# Reshaping a nanobody against the putative HNH nuclease YajD

The starting design is a nanobody that sits along one helix of YajD, a putative HNH nuclease from Eubacteriales. Every structure and binding effect here is inferred by computation, not observed.

Target: MRIELFDAIKQGDTRKFYKSKEWLAKRSQIKIRDNNECQKCKRRGRYSKATCVHHKKHLKDYPELALTDDNLESLCDPCHNEEHPEKLIKKESSKKFINEERWE

Starting nanobody: QVQLQESGGGLVQAGGSLRLSCAGSGRSIGDYFVAWFRQAPGKEREFVSSIYVELDYEVYRDSVKGRFTIARDNAANAVYLQMNSLKPEDTAVYYCAAELPSTGTSYWGQGTQVTVSS

Backbone model:
Amino acid sequence: MRIELFDAIKQGDTRKFYKSKEWLAKRSQIKIRDNNECQKCKRRGRYSKATCVHHKKHLKDYPELALTDDNLESLCDPCHNEEHPEKLIKKESSKKFINEERWE
Amino acid sequence: QVQLQESGGGLVQAGGSLRLSCAGSGRSIGDYFVAWFRQAPGKEREFVSSIYVELDYEVYRDSVKGRFTIARDNAANAVYLQMNSLKPEDTAVYYCAAELPSTGTSYWGQGTQVTVSS
């Protein structure tokens, strides 16, 4: 992995990594490897179409594993949200739409 | 939707060369991420090489770097894998696969057998 991408991740700017050709190619490789199927659902005996490729060990904490195949797996949105419950809590608490959506 | 057809497999002595071809039909493969995987008997399928044409980006598994070359032929709507300095360890069924990054839909070819005798 290029030193510029590694340094950006360490500085908290992961957007440069996620837009990189290295990530885009790896993401596609992993989706093909996983047959576009959520790997958590598959282990649970269910089928769900994958929507993302997830880092098992977080990118910020383990930038050296950013492109490591064994650290990557395809997930659907619900399974990805289970891996990032802090994003769900923050998103719900910061949205005024939550109340409007419930009253619709 | 793209359909993929592999060709070019066969039997070759160690040190020899083969050229695998992955022809697309139905759609241009130019917008696709295209990869070669291989599977030897009793082993898991493993990544070999990929090309992301729009990004001019090629990737190789470490064990084939310097021996294998992936390239695209736009006129033939095909991707090929030139395999030089073949080793018995390269013996496998080679599969071409493609993924359209915008939709995430993947397509596989039927596979072509490569056998390298010592």
């Amino acid at each position: 992995m290029r030193i510029e991408l590694f340094d950006a991740i360490k500085q908290g700017d992961t957007r440069k990594f996620y837009k990189s050709k290295e990530w885009l190619a790896k993401r596609s490789q992993i989706k093909i490897r996983d047959n576009n199927e959520c790997q958590k659902c598959k282990r649970r005996g269910r089928y769900s179409k994958a929507t993302c490729v997830h880092h098992k060990k977080h990118l910020k904490d383990y930038p050296e594993l950013a492109l490591t195949d064994d650290n990557l797996e395809s997930l659907c949105d619900p399974c990805h949200n289970e891996e990032h419950p802090e994003k769900l809590i923050k998103k719900e608490s910061s949205k005024k739409f939550i109340n409007e959506e419930r009253w619709e | 939707q793209v359909q993929l057809q592999e060709s070019g497999g066969g039997l070759v002595q160690a040190g020899g060369s083969l050229r695998l071809s992955c022809a697309g039909s139905g759609r241009s493969i130019g917008d696709y991420f295209v990869a070669w995987f291989r599977q030897a008997p009793g082993k898991e399928r493993e990544f070999v090489s990929s090309i992301y044409v729009e990004l001019d980006y090629e990737v190789y598994r470490d064990s084939v770097k310097g021996r294998f070359t992936i390239a695209r032929d736009n006129a033939a709507n095909a991707v090929y894998l030139q395999m030089n300095s073949l080793k018995p360890e390269d013996t496998a069924v080679y599969y071409c696969a493609a993924e359209l990054p915008s939709t995430g839909t993947s397509y596989w070819g039927q596979g072509t057998q490569v056998t390298v005798s010592s």

Numbering runs sequentially along each chain, with no antibody scheme. The nanobody's CDR2 residues Y52, L55 and Y57 cover one end of the helix, around target K21, E22, L24 and A25. F33 in CDR1 lies across target A25, S28, Q29 and I32. In CDR3, E99 hydrogen-bonds to target S28 and forms a salt bridge with K31. Framework F47 meets target Q29, while F37, W108 and CDR3's A97 gather around target I32.

Each mutant is built on, and compared with, the best design so far.

1. What does Y52W/A98P/E99Y do? Prediction: it ranks far lower. The pose shifts, W52 loses target L24, and Y99 keeps target I32 but gives up the bonds to S28 and K31. Proline may also strain the base of CDR3, though the three effects cannot be separated.

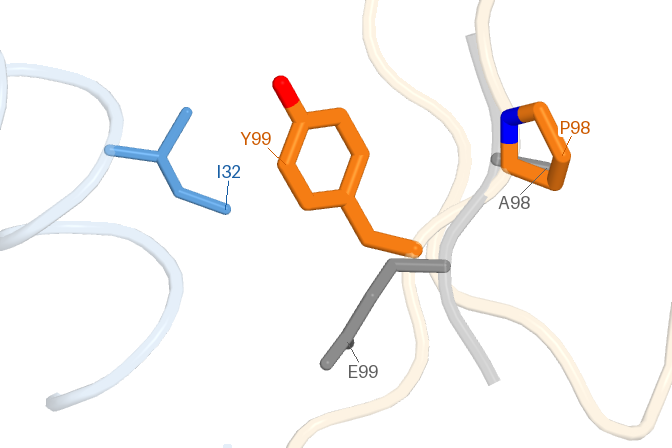
E99Y and A98P near target I32, with the old binder laid onto the new pose; old side chains are gray, new ones orange and target residues blue. Here and below, any dashes link polar atoms that lie close in one sampled model; the text follows the consensus of the predictions, so the two can differ.

2. How does F33D/Y52I/A97I fare? Prediction: it is far less likely to bind, by the model, which finds no reliable placement. A carboxylate replaces the ring spanning target A25 to I32, a plausible cost, but the other replacements also alter contacting residues.

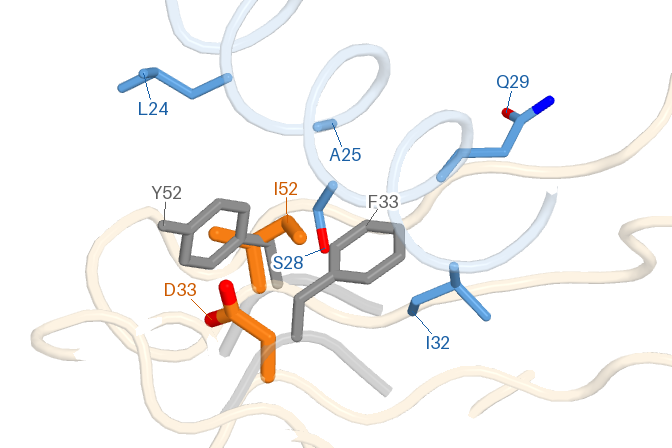
F33D and Y52I with target L24, A25, S28, Q29 and I32.

3. What about A98S? Prediction: it ranks about the same and is not kept. Alanine and serine both only graze target I32, so the added hydroxyl changes little.

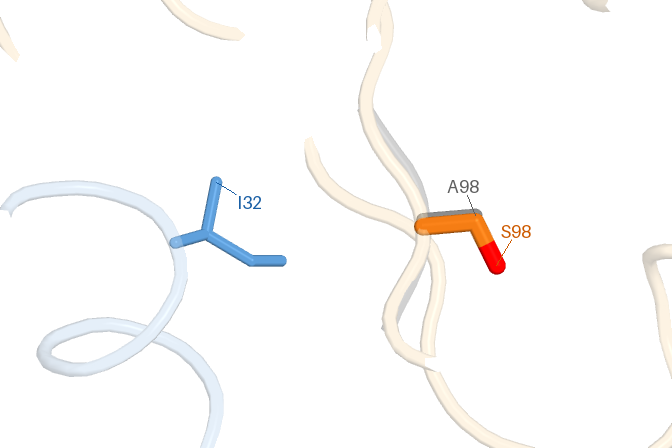
A98S beside target I32.

4. What happens with T103P in CDR3? Prediction: it is severely damaging, leaving the binding mode uncertain. T103 has no lasting contact with the target, so lost contacts cannot explain this. Proline may forbid a backbone shape the loop needs.

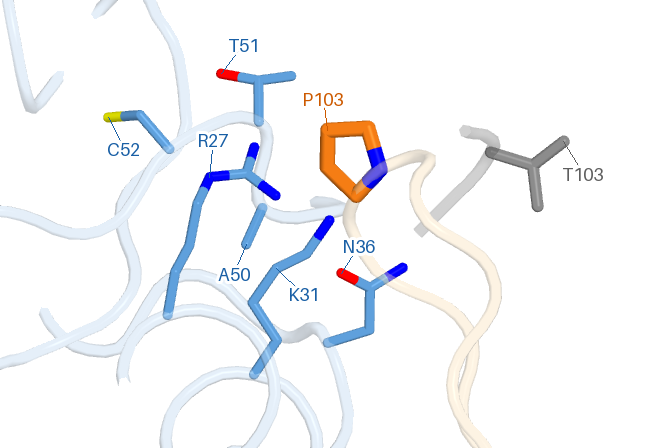
T103P laid onto the earlier pose, near target R27, K31 and N36.

5. How does Y57N compare? Prediction: it ranks far lower, with no dependable pose. The tyrosine rests against target K21, E22 and A25, and asparagine is probably too short and polar to cover that surface.

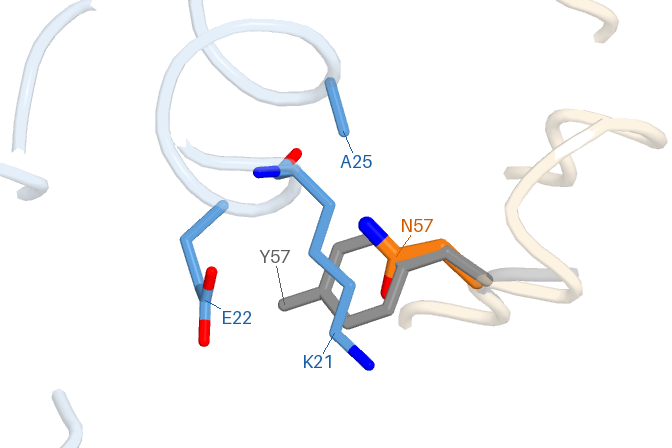
Y57N laid onto the earlier pose, with target K21, E22 and A25.

6. What does F33H change? Prediction: it ranks lower. Where phenylalanine spans target A25, S28, Q29 and I32, histidine holds only S28, and binder A97 loses I32 too. New hydrogen bonds from Y52 to the target's A25 backbone and from W108 to target N35 apparently cannot make up for the smaller, more polar ring.

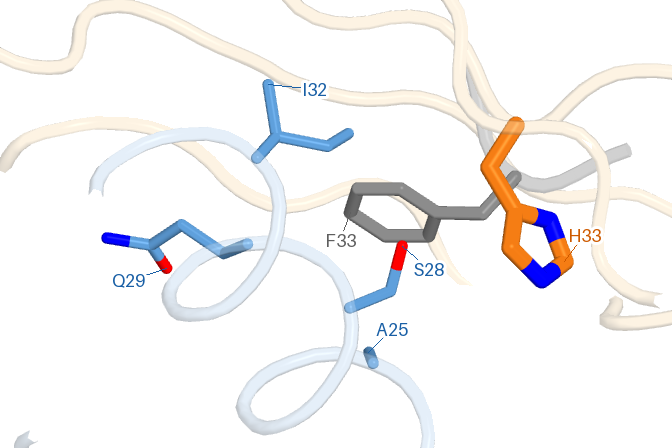
F33H with target A25, S28, Q29 and I32.

7. And A98L? Prediction: the mutant is less likely to bind, by the model. Leucine still only brushes target I32, while binder A97 loses its contact there. Since serine is tolerated, the extra bulk may be displacing its neighbor.

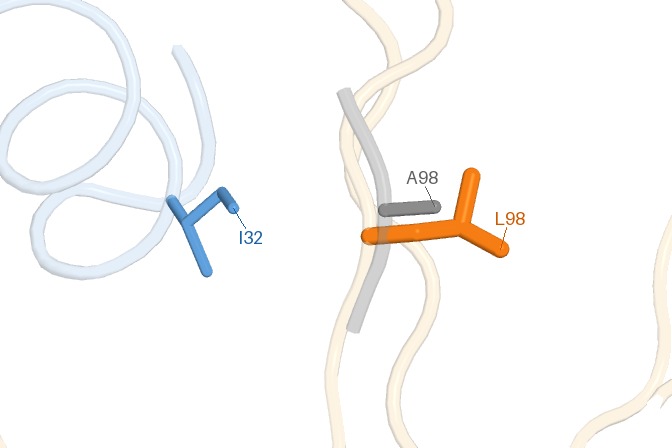
A98L beside target I32.

8. What is the effect of S106I? Prediction: it is advantageous, and becomes the best design so far. Serine scarcely reaches target I32, whereas isoleucine nestles against it and against N35 and N36 in the adjoining loop. The larger nonpolar side chain likely buries surface that was left open.

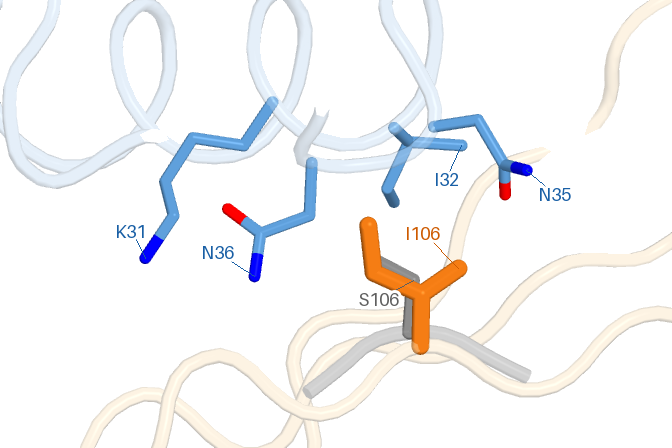
S106I with target K31, I32, N35 and N36.

9. How does Y57E do? Prediction: it ranks far lower. Glutamate only skims target K21 and A25, and binder Y52 loses L24 and A25, although L55 picks up A25. No salt bridge forms with target K21 to offset the missing ring.

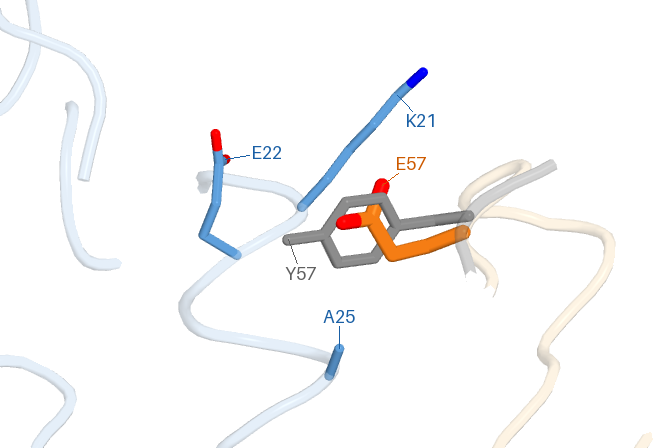
Y57E with target K21, E22 and A25.

10. What comes of Y52L/L55Y/E99L? Prediction: it ranks higher, and all three replacements carry forward. L52 trades target L24 for K21 while keeping A25, and Y55 meets K21 and L24 as leucine did. L99 gives up the hydrogen bond and salt bridge but lies against target S28, K31 and I32. Nonpolar contact may serve well there, though no one replacement can claim the gain.

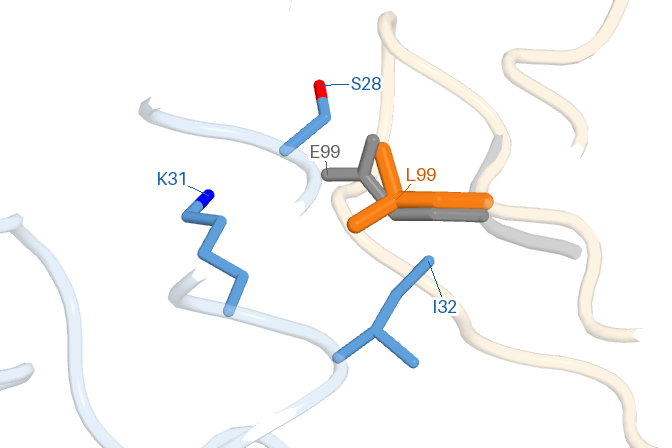
E99L with target S28, K31 and I32.

11. What does G104D do? Prediction: the mutant is more likely to bind, by the model, and becomes the best design so far. Aspartate keeps the backbone hydrogen bond to target N36 and adds salt bridges with R27 and K31, so charge pairing is the likely benefit. Binder L52 and P101 also gain target L24, while Y55 loses it and L99 loses K31.

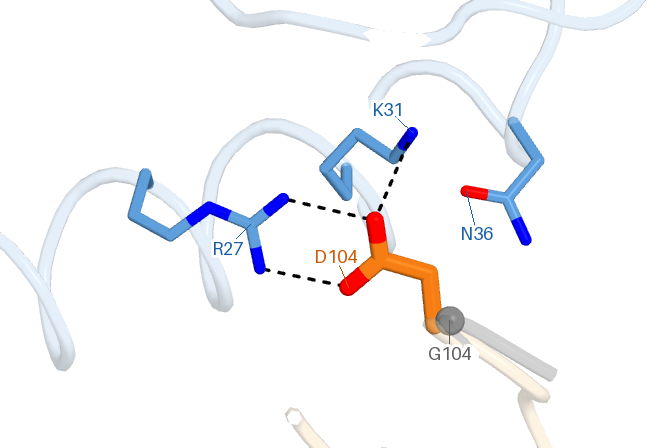
G104D with target R27, K31 and N36.

12. How does F33L/A97L/L99Y fare? Prediction: it is highly damaging, and the model cannot settle on a pose. All three original residues touch target I32. Enlarging two while removing the ring from the third may spoil their shared fit.

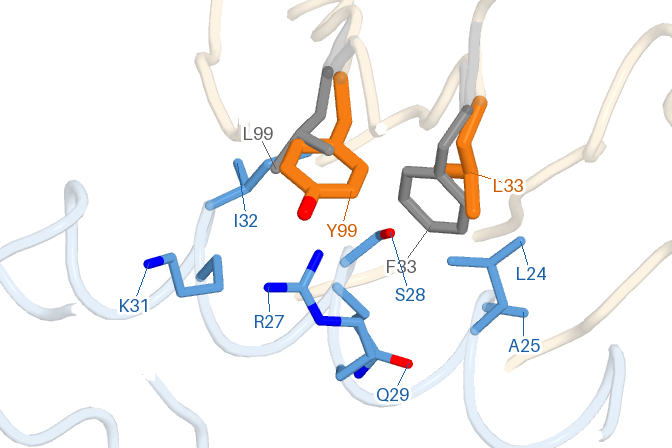
L99Y and F33L laid onto the earlier pose, along the target stretch from L24 to I32.

13. What about Y55L? Prediction: the rank is essentially unchanged, and Y55 stays. Tyrosine leans on target K21 and leucine hardly reaches it, so that contact seems to matter little. This hints that mutant 10 owes its gain to its other replacements.

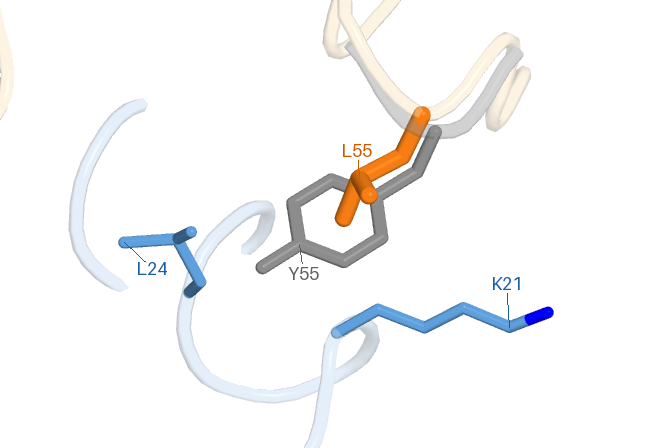
Y55L with target K21 and L24.

14. What happens with F33L/L99G/D104E? Prediction: it ranks lower. L33 loses target I32, and G99 is nearly out of reach of S28 and I32. E104 keeps the backbone bond to target N36 but meets K49 instead of pairing with R27 and K31. New backbone hydrogen bonds from binder P101 and T103 appear not to cover these combined losses.

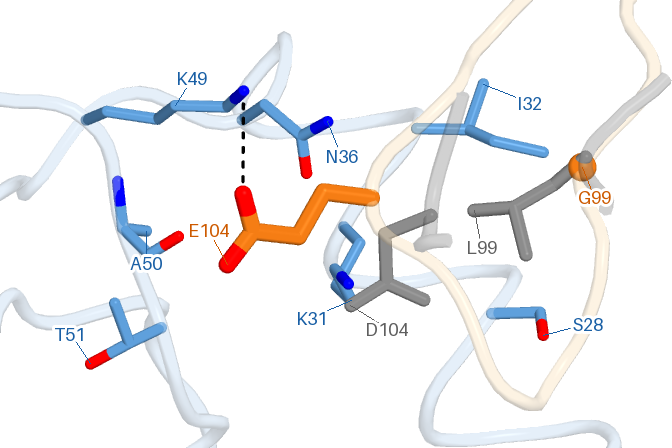
D104E and L99G with target residues including S28, K31, I32, N36 and K49.

15. How does Y55K/L99G/I106T compare? Prediction: it is damaging. K55 makes only glancing contact with target K21, and G99 loses S28 and I32. T106 keeps target I32 and hydrogen-bonds to N36, but loses N35. Thinner nonpolar coverage is a plausible cause, though no replacement is isolated.

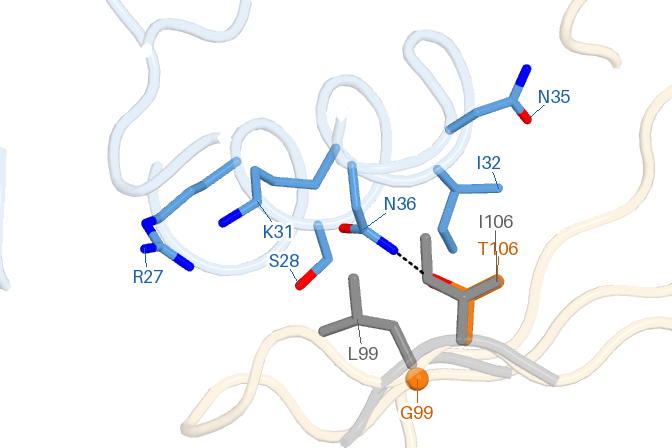
I106T and L99G with target residues including S28, I32, N35 and N36.

16. What does L52N/Y55D/I106L do? Prediction: it is tolerated, ranking about level, and is not adopted. N52 hydrogen-bonds to the target's K21 backbone and touches A25, while D55 only grazes K21. L106 covers target I32, N35 and N36 just as isoleucine does. Binder W108 gains a hydrogen bond to target N35 and P101 loses L24, so gains and losses may balance.

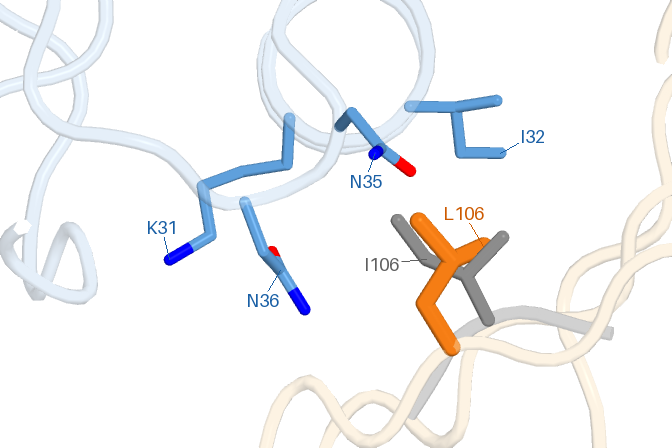
I106L with target K31, I32, N35 and N36.

17. What is the effect of Y57K? Prediction: the mutant is much less likely to bind, by the model. Lysine retains only a faint contact with target E22, and binder L52 and P101 both lose L24, although W108 bonds to target N35. With neutral, acidic and basic replacements all ranking far lower, the tyrosine's broad ring is probably what counts.

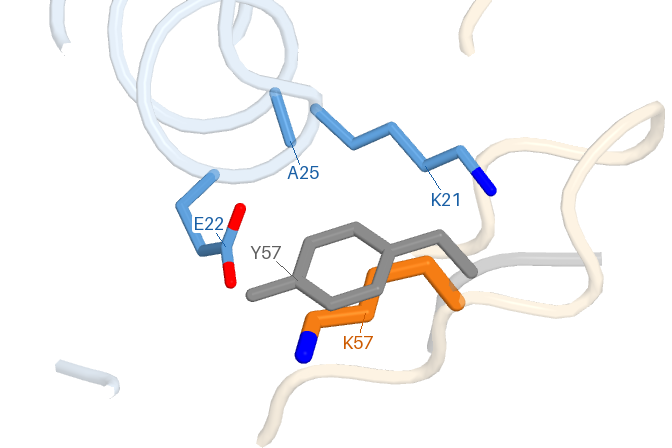
Y57K with target K21, E22 and A25.

18. What comes of L52Y/L99D/D104G? Prediction: it ranks lower. Y52 returns to target L24 and A25, and D99 forms a hydrogen bond to S28 and a salt bridge with K31. G104, however, loses its salt bridges to target R27 and K31, and P101 leaves L24. An acid seems better placed at 104 than at 99, though this mutant alone cannot establish that.

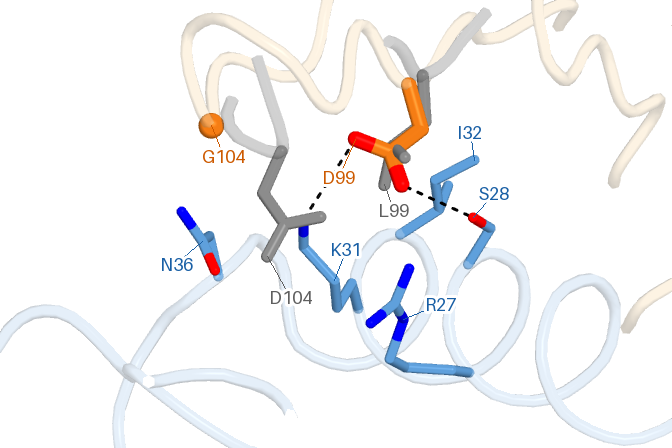
L99D and D104G with target R27, S28, K31, I32 and N36.

19. How does S102N fare? Prediction: it makes little difference and is not kept. Serine has no stable target contact, and asparagine just brushes target L24, R27 and K31. Binder L99 and T103 gain contacts with target K31, while D104 loses its salt bridge to R27 and I106 loses N36, changes that may cancel.

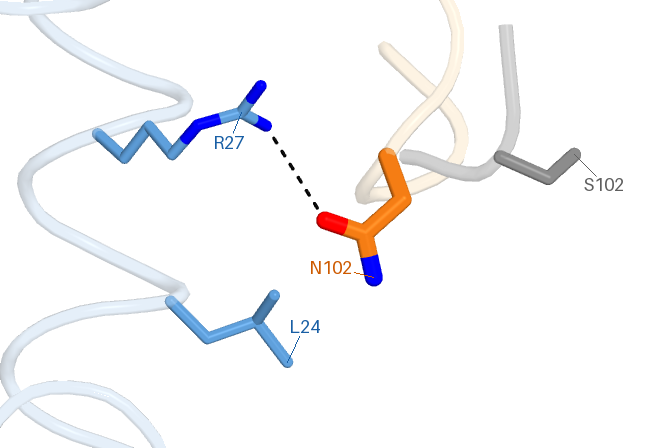
S102N near target L24 and R27.

The best design overall is mutant 11, carrying Y52L/L55Y/E99L/G104D/S106I. It ranks far above the start, and its interface is predicted with confidence.

Final nanobody: QVQLQESGGGLVQAGGSLRLSCAGSGRSIGDYFVAWFRQAPGKEREFVSSILVEYDYEVYRDSVKGRFTIARDNAANAVYLQMNSLKPEDTAVYYCAALLPSTDTIYWGQGTQVTVSS

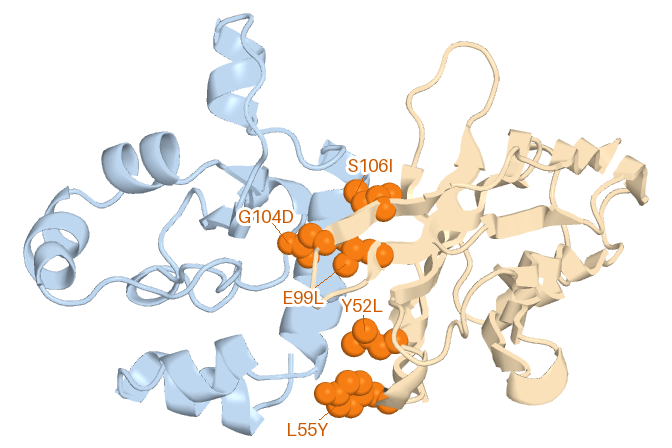
The whole final complex, with the target pale blue, the binder pale orange and side chains that differ from the start as orange spheres.

The predictions favor a binder that covers this target's helix with aromatic and nonpolar side chains. Tyrosine at binder 57 lies over target K21, E22 and A25, and phenylalanine at 33 spans A25 to I32. Target I32 is the hub, surrounded by binder F33, F37, A97, L99, W108 and position 106, where isoleucine or probably leucine also reaches target N35 and N36. Aspartate is favored at 104, pairing with target R27 and K31. Leucine at 99 looks suitable, though it is only tested in combination. Positions 55 and 102 appear more forgiving, and 52 takes leucine or, in one combination, asparagine.

The predictions disfavor polar or charged replacements at 33 and 57, bulk at 98 and proline at 103. Larger residues at 97, and glycine or tyrosine at 99, are also suspect, though they appear only alongside other replacements.